# Tuning a nanobody against the C-terminal domain of DnaA

Target, a bacterial protein containing the C-terminal domain of the replication initiator DnaA: MSIDQVLSAVSEHTGVSVDRIIGKRRDQATAEARRIAMYMLREDAHLTSTRVGQAIGGKDHSTVLYAQKRFEQLMEIDSSKRDHLAAIRNILTRSRRVPTQAH

Starting nanobody: DVQLVESGGGLVNPGGSLRLSCAASGRTSSIKASGWFRQAPGKEREFVVAIRRDGKTLDAVSLEGRFTISRDNAKNTVYLQINSLRPEDTAVYYCASSKFDDAFDDILSEDFDYWGQGTLVTVSS

Here is the predicted structure of the unmutated complex.
């Protein structure tokens, strides 16, 4: 699973452009999309916190670890966080499928 | 626990300036970061500015530097200076503080543990 695949899937679900996700804006929608992206690059793409930080506009690795920890905590108490994650994972699954063709 | 009380809201003219205050009381030594949010009628609460314990400040880029946070540790008070006020700045302004890790760089309302009751700023049109 590539960085671009994760970012594109987050962007599709949230409506926040990839440029905004990797940029400097801190409005609520952009910051939330960026946190989801950091979490999924760690959890689903298995990247190091340093590499995730590089992918998300040069964030320090501690910022990435905080974002991952905080999103995990919030999923325990807010089902909408889990729903967002599930929806984005479905997008990734559809985009990775190889079309099946009959002879 | 921590108690936060905002003051300084009111009616102001476009182009004017206003300074809001947020006095903290209680277990204030647990505060790792303080910030200001605002909520206009019918809109989601949005981040304005924050200050970390180390003095680093973070702001919403869309506000173009018109909002400045400062802190007076001797008074356990943070301030919000609002300059060049516009009608779209009309909102309830909330002070908030976080007891958690001050390594965060993105600011979401869910990162803050303590909230004031809010102070209304109205900018006439």
């Amino acid at each position: 699973m590539s960085i671009d695949q994760v970012l594109s899937a987050v962007s599709e679900h949230t409506g926040v452009s990839v440029d905004r996700i990797i940029g400097k804006r801190r409005d609520q929608a952009t910051a939330e999309a960026r946190r989801i992206a950091m979490y999924m690059l760690r959890e689903d793409a298995h990247l190091t916190s340093t590499r995730v930080g590089q992918a998300i506009g040069g964030k320090d690795h501690s910022t990435v670890l905080y974002a991952q920890k905080r999103f995990e905590q919030l999923m325990e108490i807010d089902s909408s966080k889990r729903d967002h994650l599930a929806a984005i994972r479905n997008i990734l699954t559809r985009s990775r499928r190889v079309p099946t063709q009959a002879h | 626990d921590v108690q936060l009380v905002e003051s300084g809201g009111g009616l102001v003219n476009p182009g004017g300036s206003l300074r809001l205050s947020c006095a903290a009381s209680g277990r204030t030594s647990s505060i790792k970061a303080s910030g200001w949010f605002r909520q206009a009628p019918g809109k989601e609460r949005e981040f304005v500015v924050a200050i970390r314990r180390d003095g680093k400040t973070l702001d919403a880029v869309s506000l173009e530097g018109r909002f400045t946070i400062s802190r007076d540790n001797a008074k356990n008070t943070v301030y919000l200076q609002i300059n060049s006020l516009r009608p779209e700045d009309t909102a309830v302004y909330y002070c908030a503080s976080s007891k958690f890790d001050d390594a965060f760089d993105d600011i979401l309302s869910e990162d803050f543990d303590y909230w004031g009751q809010g102070t209304l700023v109205t900018v006439s049109s």

The target's site is largely helical and strongly basic. Its helices present Arg34, Arg35, Arg70 and Lys81 alongside Gln28, Ala31, Glu32, Thr63, Tyr66, Gln73 and Leu74, while loops supply Arg26 and Lys59. The nanobody meets it mainly through an acidic CDR3, with CDR2 and framework Phe47 touching the target's Arg26.

All structures and binding outcomes here are computational estimates, and none has been measured. Residues are numbered sequentially along each chain, not by an antibody scheme. Every mutation is in the nanobody, and each variant is compared with the parent sequence, the best design up to that point.

## Leu108→Ile

Q: Explain what Leu108→Ile does to the nanobody's binding.

A: It impairs predicted binding, and the parent sequence stays. Leu108, in CDR3, rests against the target's Gln28, Ala31, Glu32 and Arg35. Isoleucine is equally hydrophobic but branches nearer the backbone, which may fit less well. The variant cannot be placed reliably, so its contacts are unknown.

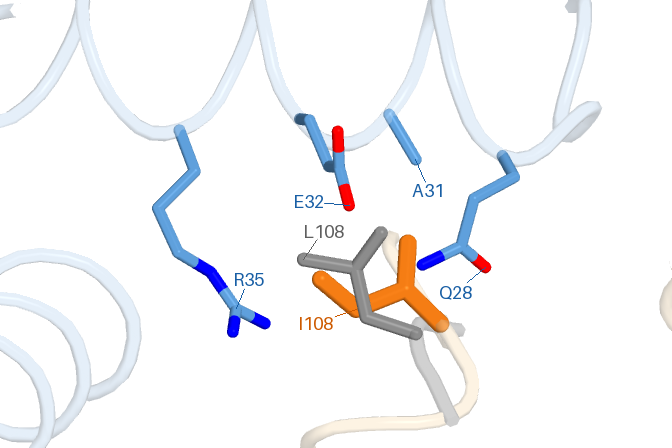
Leu108→Ile, with the old side chain gray, the new one orange, and target residues Gln28, Ala31, Glu32 and Arg35 blue. Here and below, any dashes link polar atoms that lie close in one sampled model; the text counts only contacts that most of the models share.

## Asp101→Tyr

Q: Is the Asp101→Tyr variant predicted to bind less well than the parent sequence?

A: No, comparable binding is predicted, and the mutation is not kept. Asp101 in CDR3 only grazes the target's Tyr66, whereas tyrosine packs against it. The added aromatic contact brings no evident benefit.

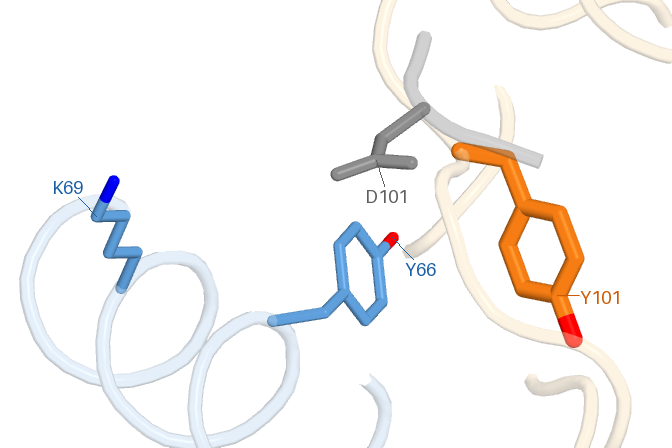
Asp101→Tyr beside the target's Tyr66 and Lys69.

## Ala103→Asn

Q: Does Ala103→Asn strengthen the nanobody's hold on the target?

A: No, predicted binding stays roughly where it was, so alanine remains. Ala103 in CDR3 makes a backbone hydrogen bond to the target's Thr63. Asparagine instead lies against Thr63 and Tyr66, apparently an even trade.

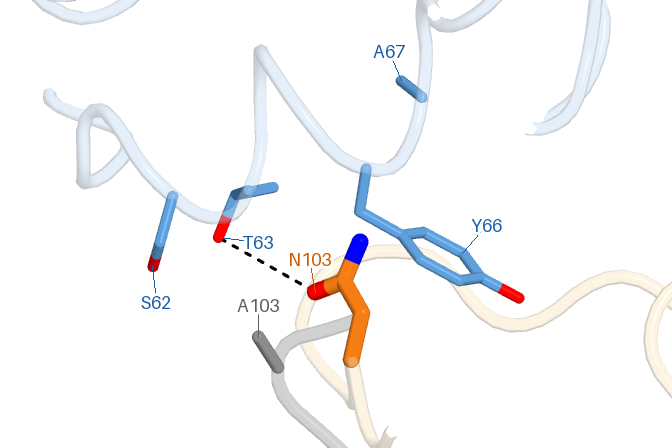
Ala103→Asn with the target's Ser62, Thr63, Tyr66 and Ala67.

## Lys99→Val + Ala103→Pro

Q: What does Lys99→Val + Ala103→Pro do to affinity?

A: It raises predicted affinity, and this variant becomes the parent sequence. Neither lysine nor valine at CDR3 position 99 touches the target consistently. Pro103 exchanges alanine's hydrogen bond for packing on the target's Thr63 and Tyr66. Elsewhere, Asp105 loses its salt bridge to target Arg26, and Asp111 its hydrogen bond to Tyr66.

Proline may stiffen the loop, and removing lysine may ease the approach to a basic surface. Neither mutation is tried alone, so the credit belongs to the pair.

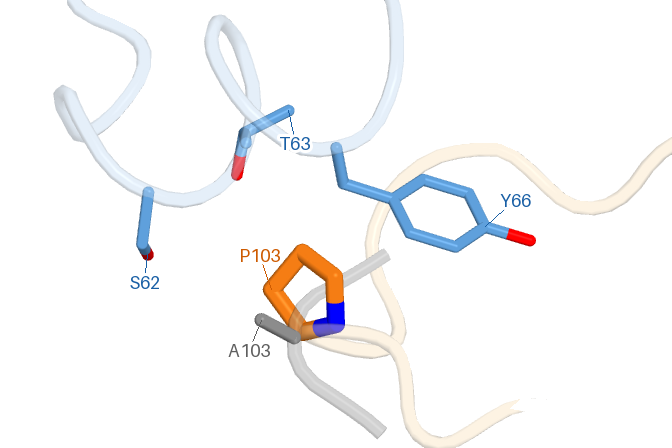
Ala103→Pro with the target's Ser62, Thr63 and Tyr66.

## Ile107→Thr

Q: Could Ile107→Thr weaken the interaction?

A: Yes, weaker binding is predicted, so isoleucine stays. Ile107 in CDR3 just brushes the target's Gln28, and threonine makes no lasting contact. So small a change hardly explains the result; the larger hydrophobic side chain may help support the loop.

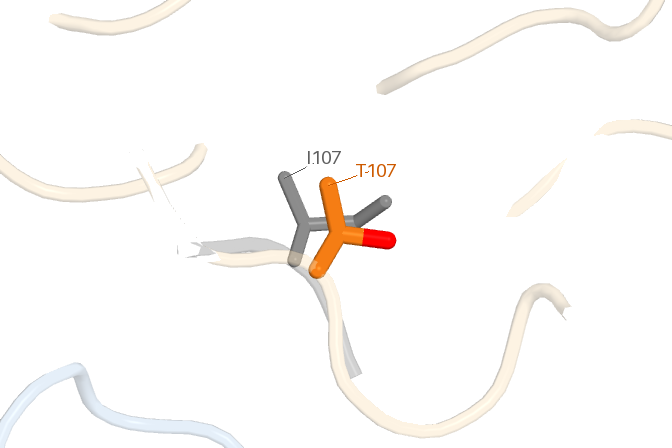
Ile107→Thr, with no target residue near enough to be drawn.

## Asp106→Glu

Q: Explain how Asp106→Glu affects binding.

A: It impairs modelled binding and is dropped. Asp106 in CDR3 packs on the target's Ala31 and Arg34 and forms a salt bridge with Arg34. Glutamate keeps the Arg34 interactions and adds a bridge to Lys59, but leaves Ala31. The charge is unchanged, so the longer side chain probably fits less well.

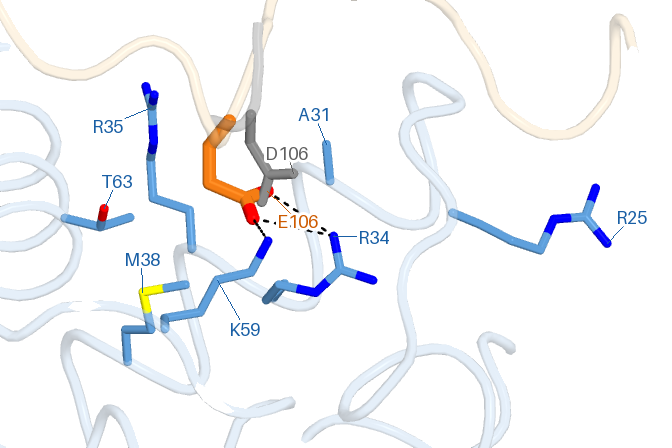
Asp106→Glu among target residues including Ala31, Arg34, Arg35 and Lys59.

## Leu108→Ile

Q: With Val99 and Pro103 in place, is the Leu108→Ile variant expected to bind less well than the parent sequence?

A: Yes, weaker binding is expected, and leucine stays. Isoleucine touches the same target residues: Gln28, Ala31, Glu32 and Arg35. Asp106 gains a salt bridge to target Lys59 and Asp111 a hydrogen bond to Tyr66, but Glu110 loses its bridge to Arg35. The different branching may disturb neighbouring loop residues.

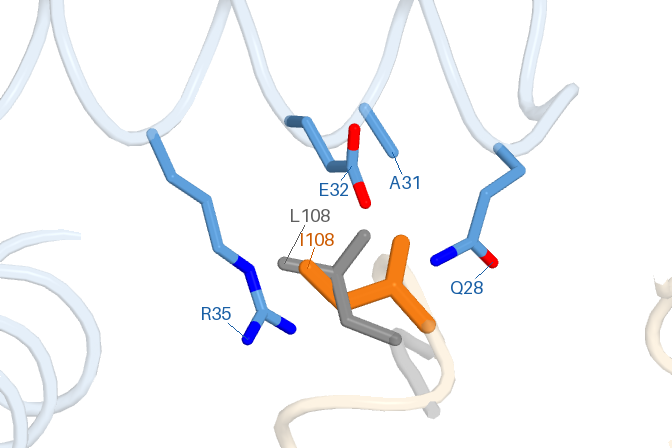
Leu108→Ile against the target's Gln28, Ala31, Glu32 and Arg35.

## Leu108→Pro

Q: Does Leu108→Pro tighten the nanobody's grip?

A: No, predicted binding gets far weaker, and the variant is set aside. No dependable model of the complex emerges. Proline lacks leucine's reach toward the target's Gln28, Ala31, Glu32 and Arg35 and also constrains the backbone, and either could be costly.

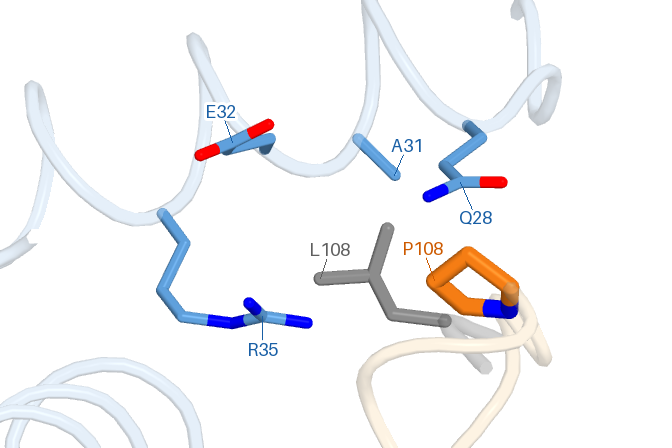
Leu108→Pro near the target's Gln28, Ala31, Glu32 and Arg35.

## Phe100→Val

Q: What does Phe100→Val do to affinity for the target?

A: It lowers computed affinity, so phenylalanine is retained. Phe100 in CDR3 lies against the target's Arg70 and Gln73, while valine only skims Tyr66. A broad ring suits packing on long side chains, and Asp111's regained hydrogen bond to target Tyr66 apparently cannot make up for it.

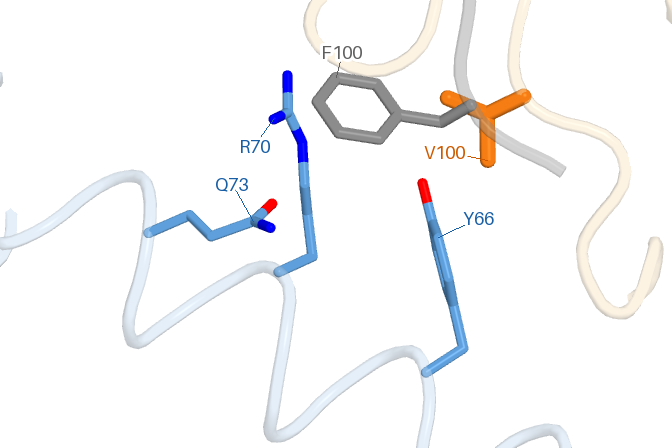
Phe100→Val with the target's Tyr66, Arg70 and Gln73.

## Leu58→Arg

Q: Could Leu58→Arg weaken the interaction with the target?

A: Unlikely; it is predicted to strengthen it, and this variant becomes the parent sequence. Leu58 in CDR2 packs on the target's Arg26. Arginine puts a like charge there, which would ordinarily be unfavourable.

However, Asp105 and Asp106 both gain salt bridges to Arg26, and Ile107 gains a backbone hydrogen bond to target Gln28, though Pro103 leaves Thr63. Removing leucine may free Arg26 to pair with CDR3.

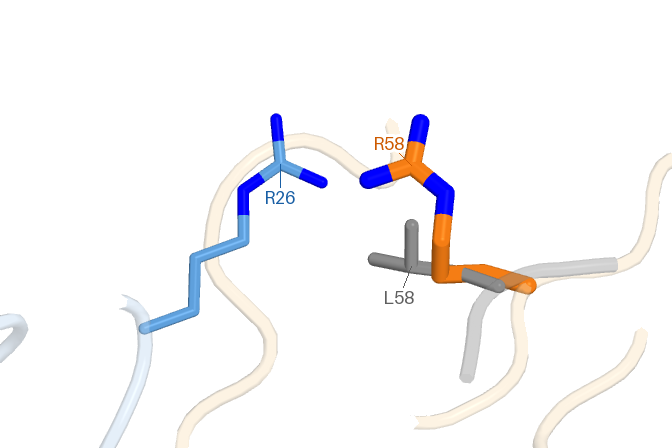
Leu58→Arg next to the target's Arg26.

## Asp105→Ile

Q: Explain what Asp105→Ile does to binding.

A: It greatly impairs predicted binding and is not kept. Asp105 in CDR3 forms salt bridges with the target's Arg26 and Lys59, hydrogen-bonds to Thr63, and packs on Lys59 and Thr63. The variant's position on the target is uncertain, but an isoleucine side chain can make none of those polar bonds, which likely explains the loss.

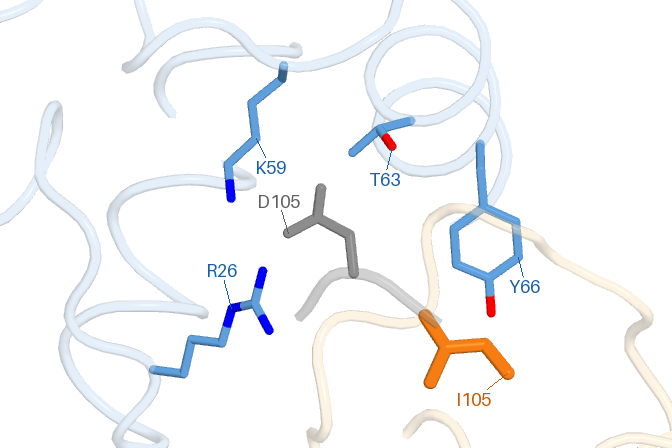
Asp105→Ile, laid onto the parent sequence's pose, with the target's Arg26, Lys59, Thr63 and Tyr66.

## Arg58→Ala

Q: Is weaker binding predicted for Arg58→Ala than for the parent sequence?

A: No, much better binding is predicted, and this variant becomes the parent sequence. Alanine makes no persistent target contact and removes the positive charge beside the target's Arg26. Asp106 also gains a salt bridge to target Lys59. Taken together, the three residues tried here suggest that Arg26 is best left free of both leucine's packing and arginine's repulsion.

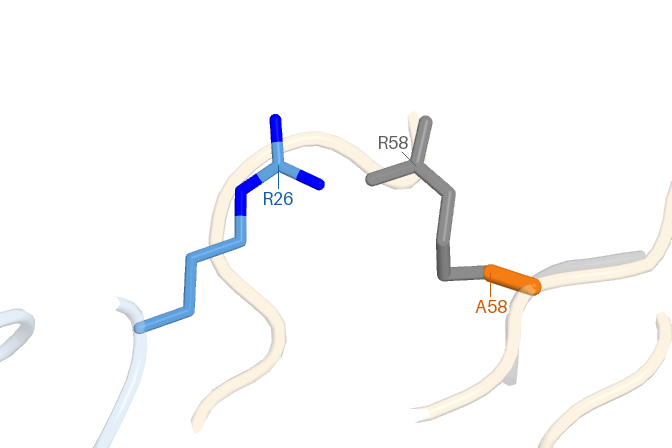
Arg58→Ala next to the target's Arg26.

## Leu108→Ile

Q: With Ala58 present, does Leu108→Ile strengthen binding?

A: No, modelled binding gets much weaker, and leucine stays. Isoleucine again meets the target's Gln28, Ala31, Glu32 and Arg35, but the contacts around it shift. Asp102 loses its hydrogen bond to target Tyr66, Asp105 its bridge to Arg26, and Asp106 its packing on Ala31.

New contacts from Phe100 to target Gln73, the Asp106 backbone to Arg35, and Glu110 to Glu32 evidently do not compensate. Leucine's shape seems to help seat the whole loop.

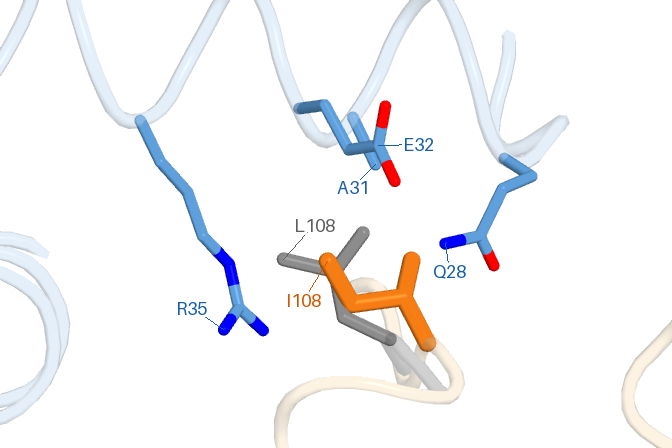
Leu108→Ile beside the target's Gln28, Ala31, Glu32 and Arg35.

## Lys56→Ser + Leu108→Ile

Q: What does Lys56→Ser + Leu108→Ile do to affinity?

A: It sharply lowers predicted affinity, and neither mutation is kept. Position 56 in CDR2 has no stable target contact with either residue. Ile108 keeps the target's Gln28, Ala31 and Arg35 but loses Glu32. Asp102 and Pro103 come away from target Tyr66, while Asp101 moves onto it and Phe100 gains Lys69 and Gln73. Ile108 alone is also far worse, so serine offers no rescue, and its own effect is unclear.

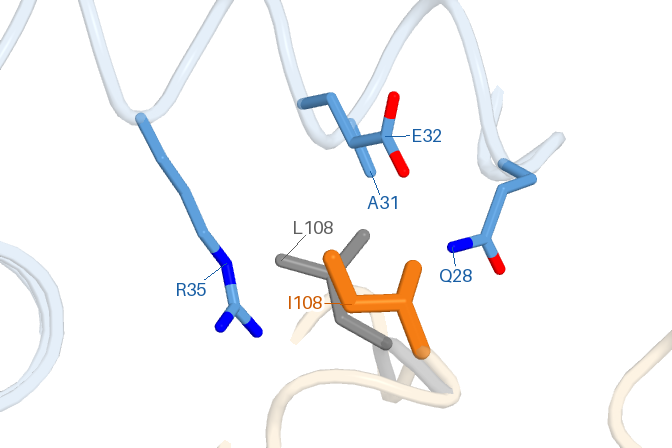
Leu108→Ile in the double variant, with the target's Gln28, Ala31, Glu32 and Arg35.

## Glu110→Asp

Q: Could Glu110→Asp weaken the interaction?

A: Yes, it is predicted to weaken it greatly, so glutamate stays. Glu110 in CDR3 forms salt bridges with the target's Arg35 and Lys81. Aspartate keeps the Lys81 bridge, the backbone hydrogen bond to Arg70 and the packing on Leu74, and still sits near the like-charged Glu32, but it loses Arg35. Asp111 also stops packing on target Arg70, while Phe100 gains Gln73. Aspartate is probably too short to span both basic partners.

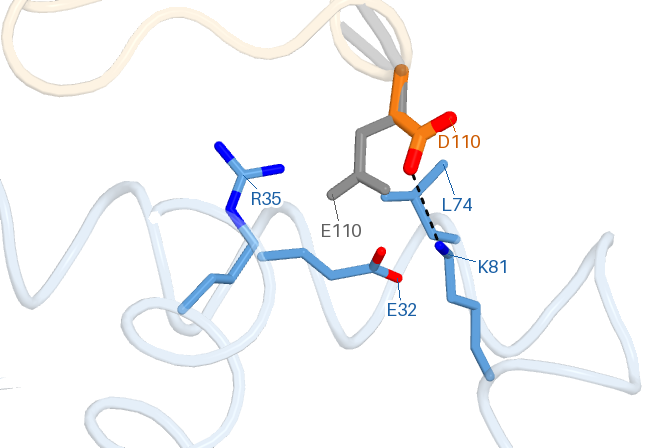
Glu110→Asp with the target's Glu32, Arg35, Leu74 and Lys81.

## Asp106→Glu

Q: Explain what Asp106→Glu does to binding when Ala58 is present.

A: It severely impairs computed binding and is discarded. Asp106 now forms salt bridges with the target's Arg26, Arg34 and Lys59 while packing on Ala31. The variant yields no trustworthy bound arrangement, but the extra length plausibly moves the charge out of a well-coordinated spot.

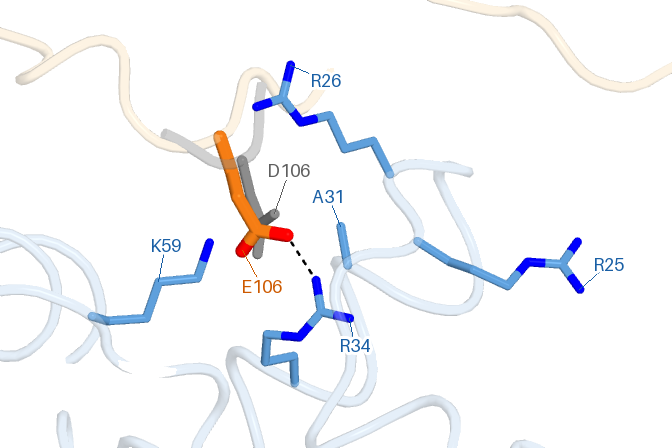
Asp106→Glu among target residues including Arg26, Ala31, Arg34 and Lys59.

## Asp106→Glu + Glu110→Asp

Q: Is the Asp106→Glu + Glu110→Asp variant expected to bind less well than the parent sequence?

A: Yes, far weaker binding is expected, and the parent sequence stands. Glu106 keeps the target's Ala31 and Arg34 and adds a backbone hydrogen bond to Arg35, but loses Arg26 and Lys59. Asp110 again loses its Arg35 bridge. Asp113 gains a bridge to target Arg70, while the contacts of Asp102 with Tyr66 (a hydrogen bond), Ile107 with Gln28, and Asp111 with Arg70 (packing) disappear. The swap preserves net charge, so placement appears to be what matters.

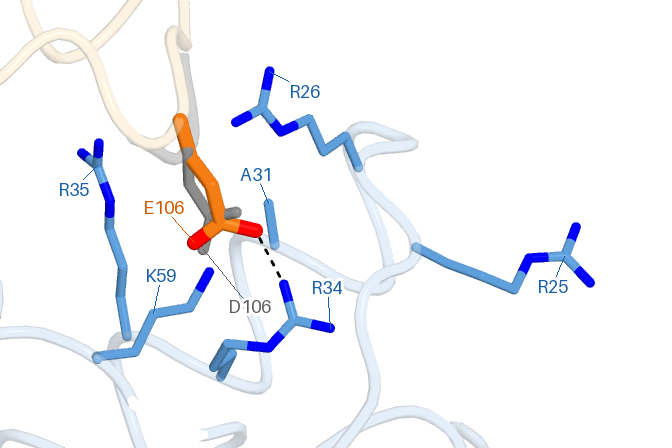
Asp106→Glu in the double variant, with target residues including Arg26, Ala31, Arg34, Arg35 and Lys59.

## The resulting design

The best design carries Leu58→Ala + Lys99→Val + Ala103→Pro. Its interface is modelled with confidence, and it is predicted to bind far better than the starting nanobody.

Final sequence: DVQLVESGGGLVNPGGSLRLSCAASGRTSSIKASGWFRQAPGKEREFVVAIRRDGKTADAVSLEGRFTISRDNAKNTVYLQINSLRPEDTAVYYCASSVFDDPFDDILSEDFDYWGQGTLVTVSS

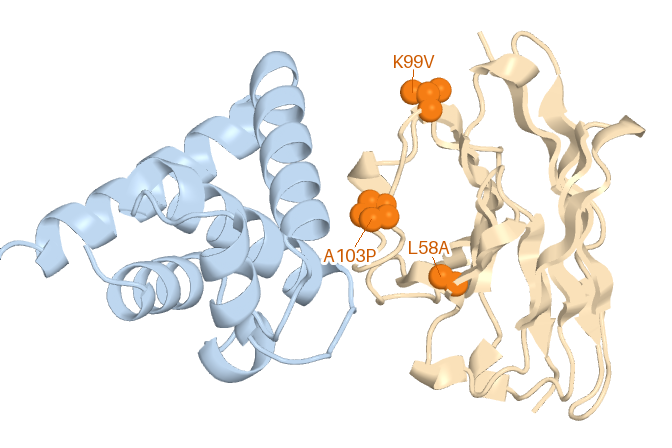
The whole final complex, with the target pale blue, the nanobody pale orange, and side chains that differ from the start as orange spheres.

## What this target wants from a binder

The predictions favor an acidic CDR3 with precisely placed charges. Asp105 pairs with the target's Arg26 and Lys59, and Asp106 with those two and Arg34. The longer Glu110 reaches Arg35 and Lys81. Asp111, never varied, bridges to Arg35 and Arg70.

Among these charges, the predictions favor Leu108 against the target's Gln28, Ala31, Glu32 and Arg35, an aromatic Phe100 on Arg70, and isoleucine over threonine at 107. The nanobody's Asp102 and Pro103 meet target Tyr66, with Pro103 supported only together with Val99. Ser109 and the Ile107 backbone hydrogen-bond to target Gln28. At CDR2 position 58, small, neutral alanine does best, seemingly by leaving Arg26 to CDR3.

The predictions argue against a hydrophobic residue at 105, valine at 100, and isoleucine or proline at 108. They also warn against exchanging aspartate and glutamate at 106 or 110: on this surface, a side chain's length and branching appear to matter even when its chemistry is conserved.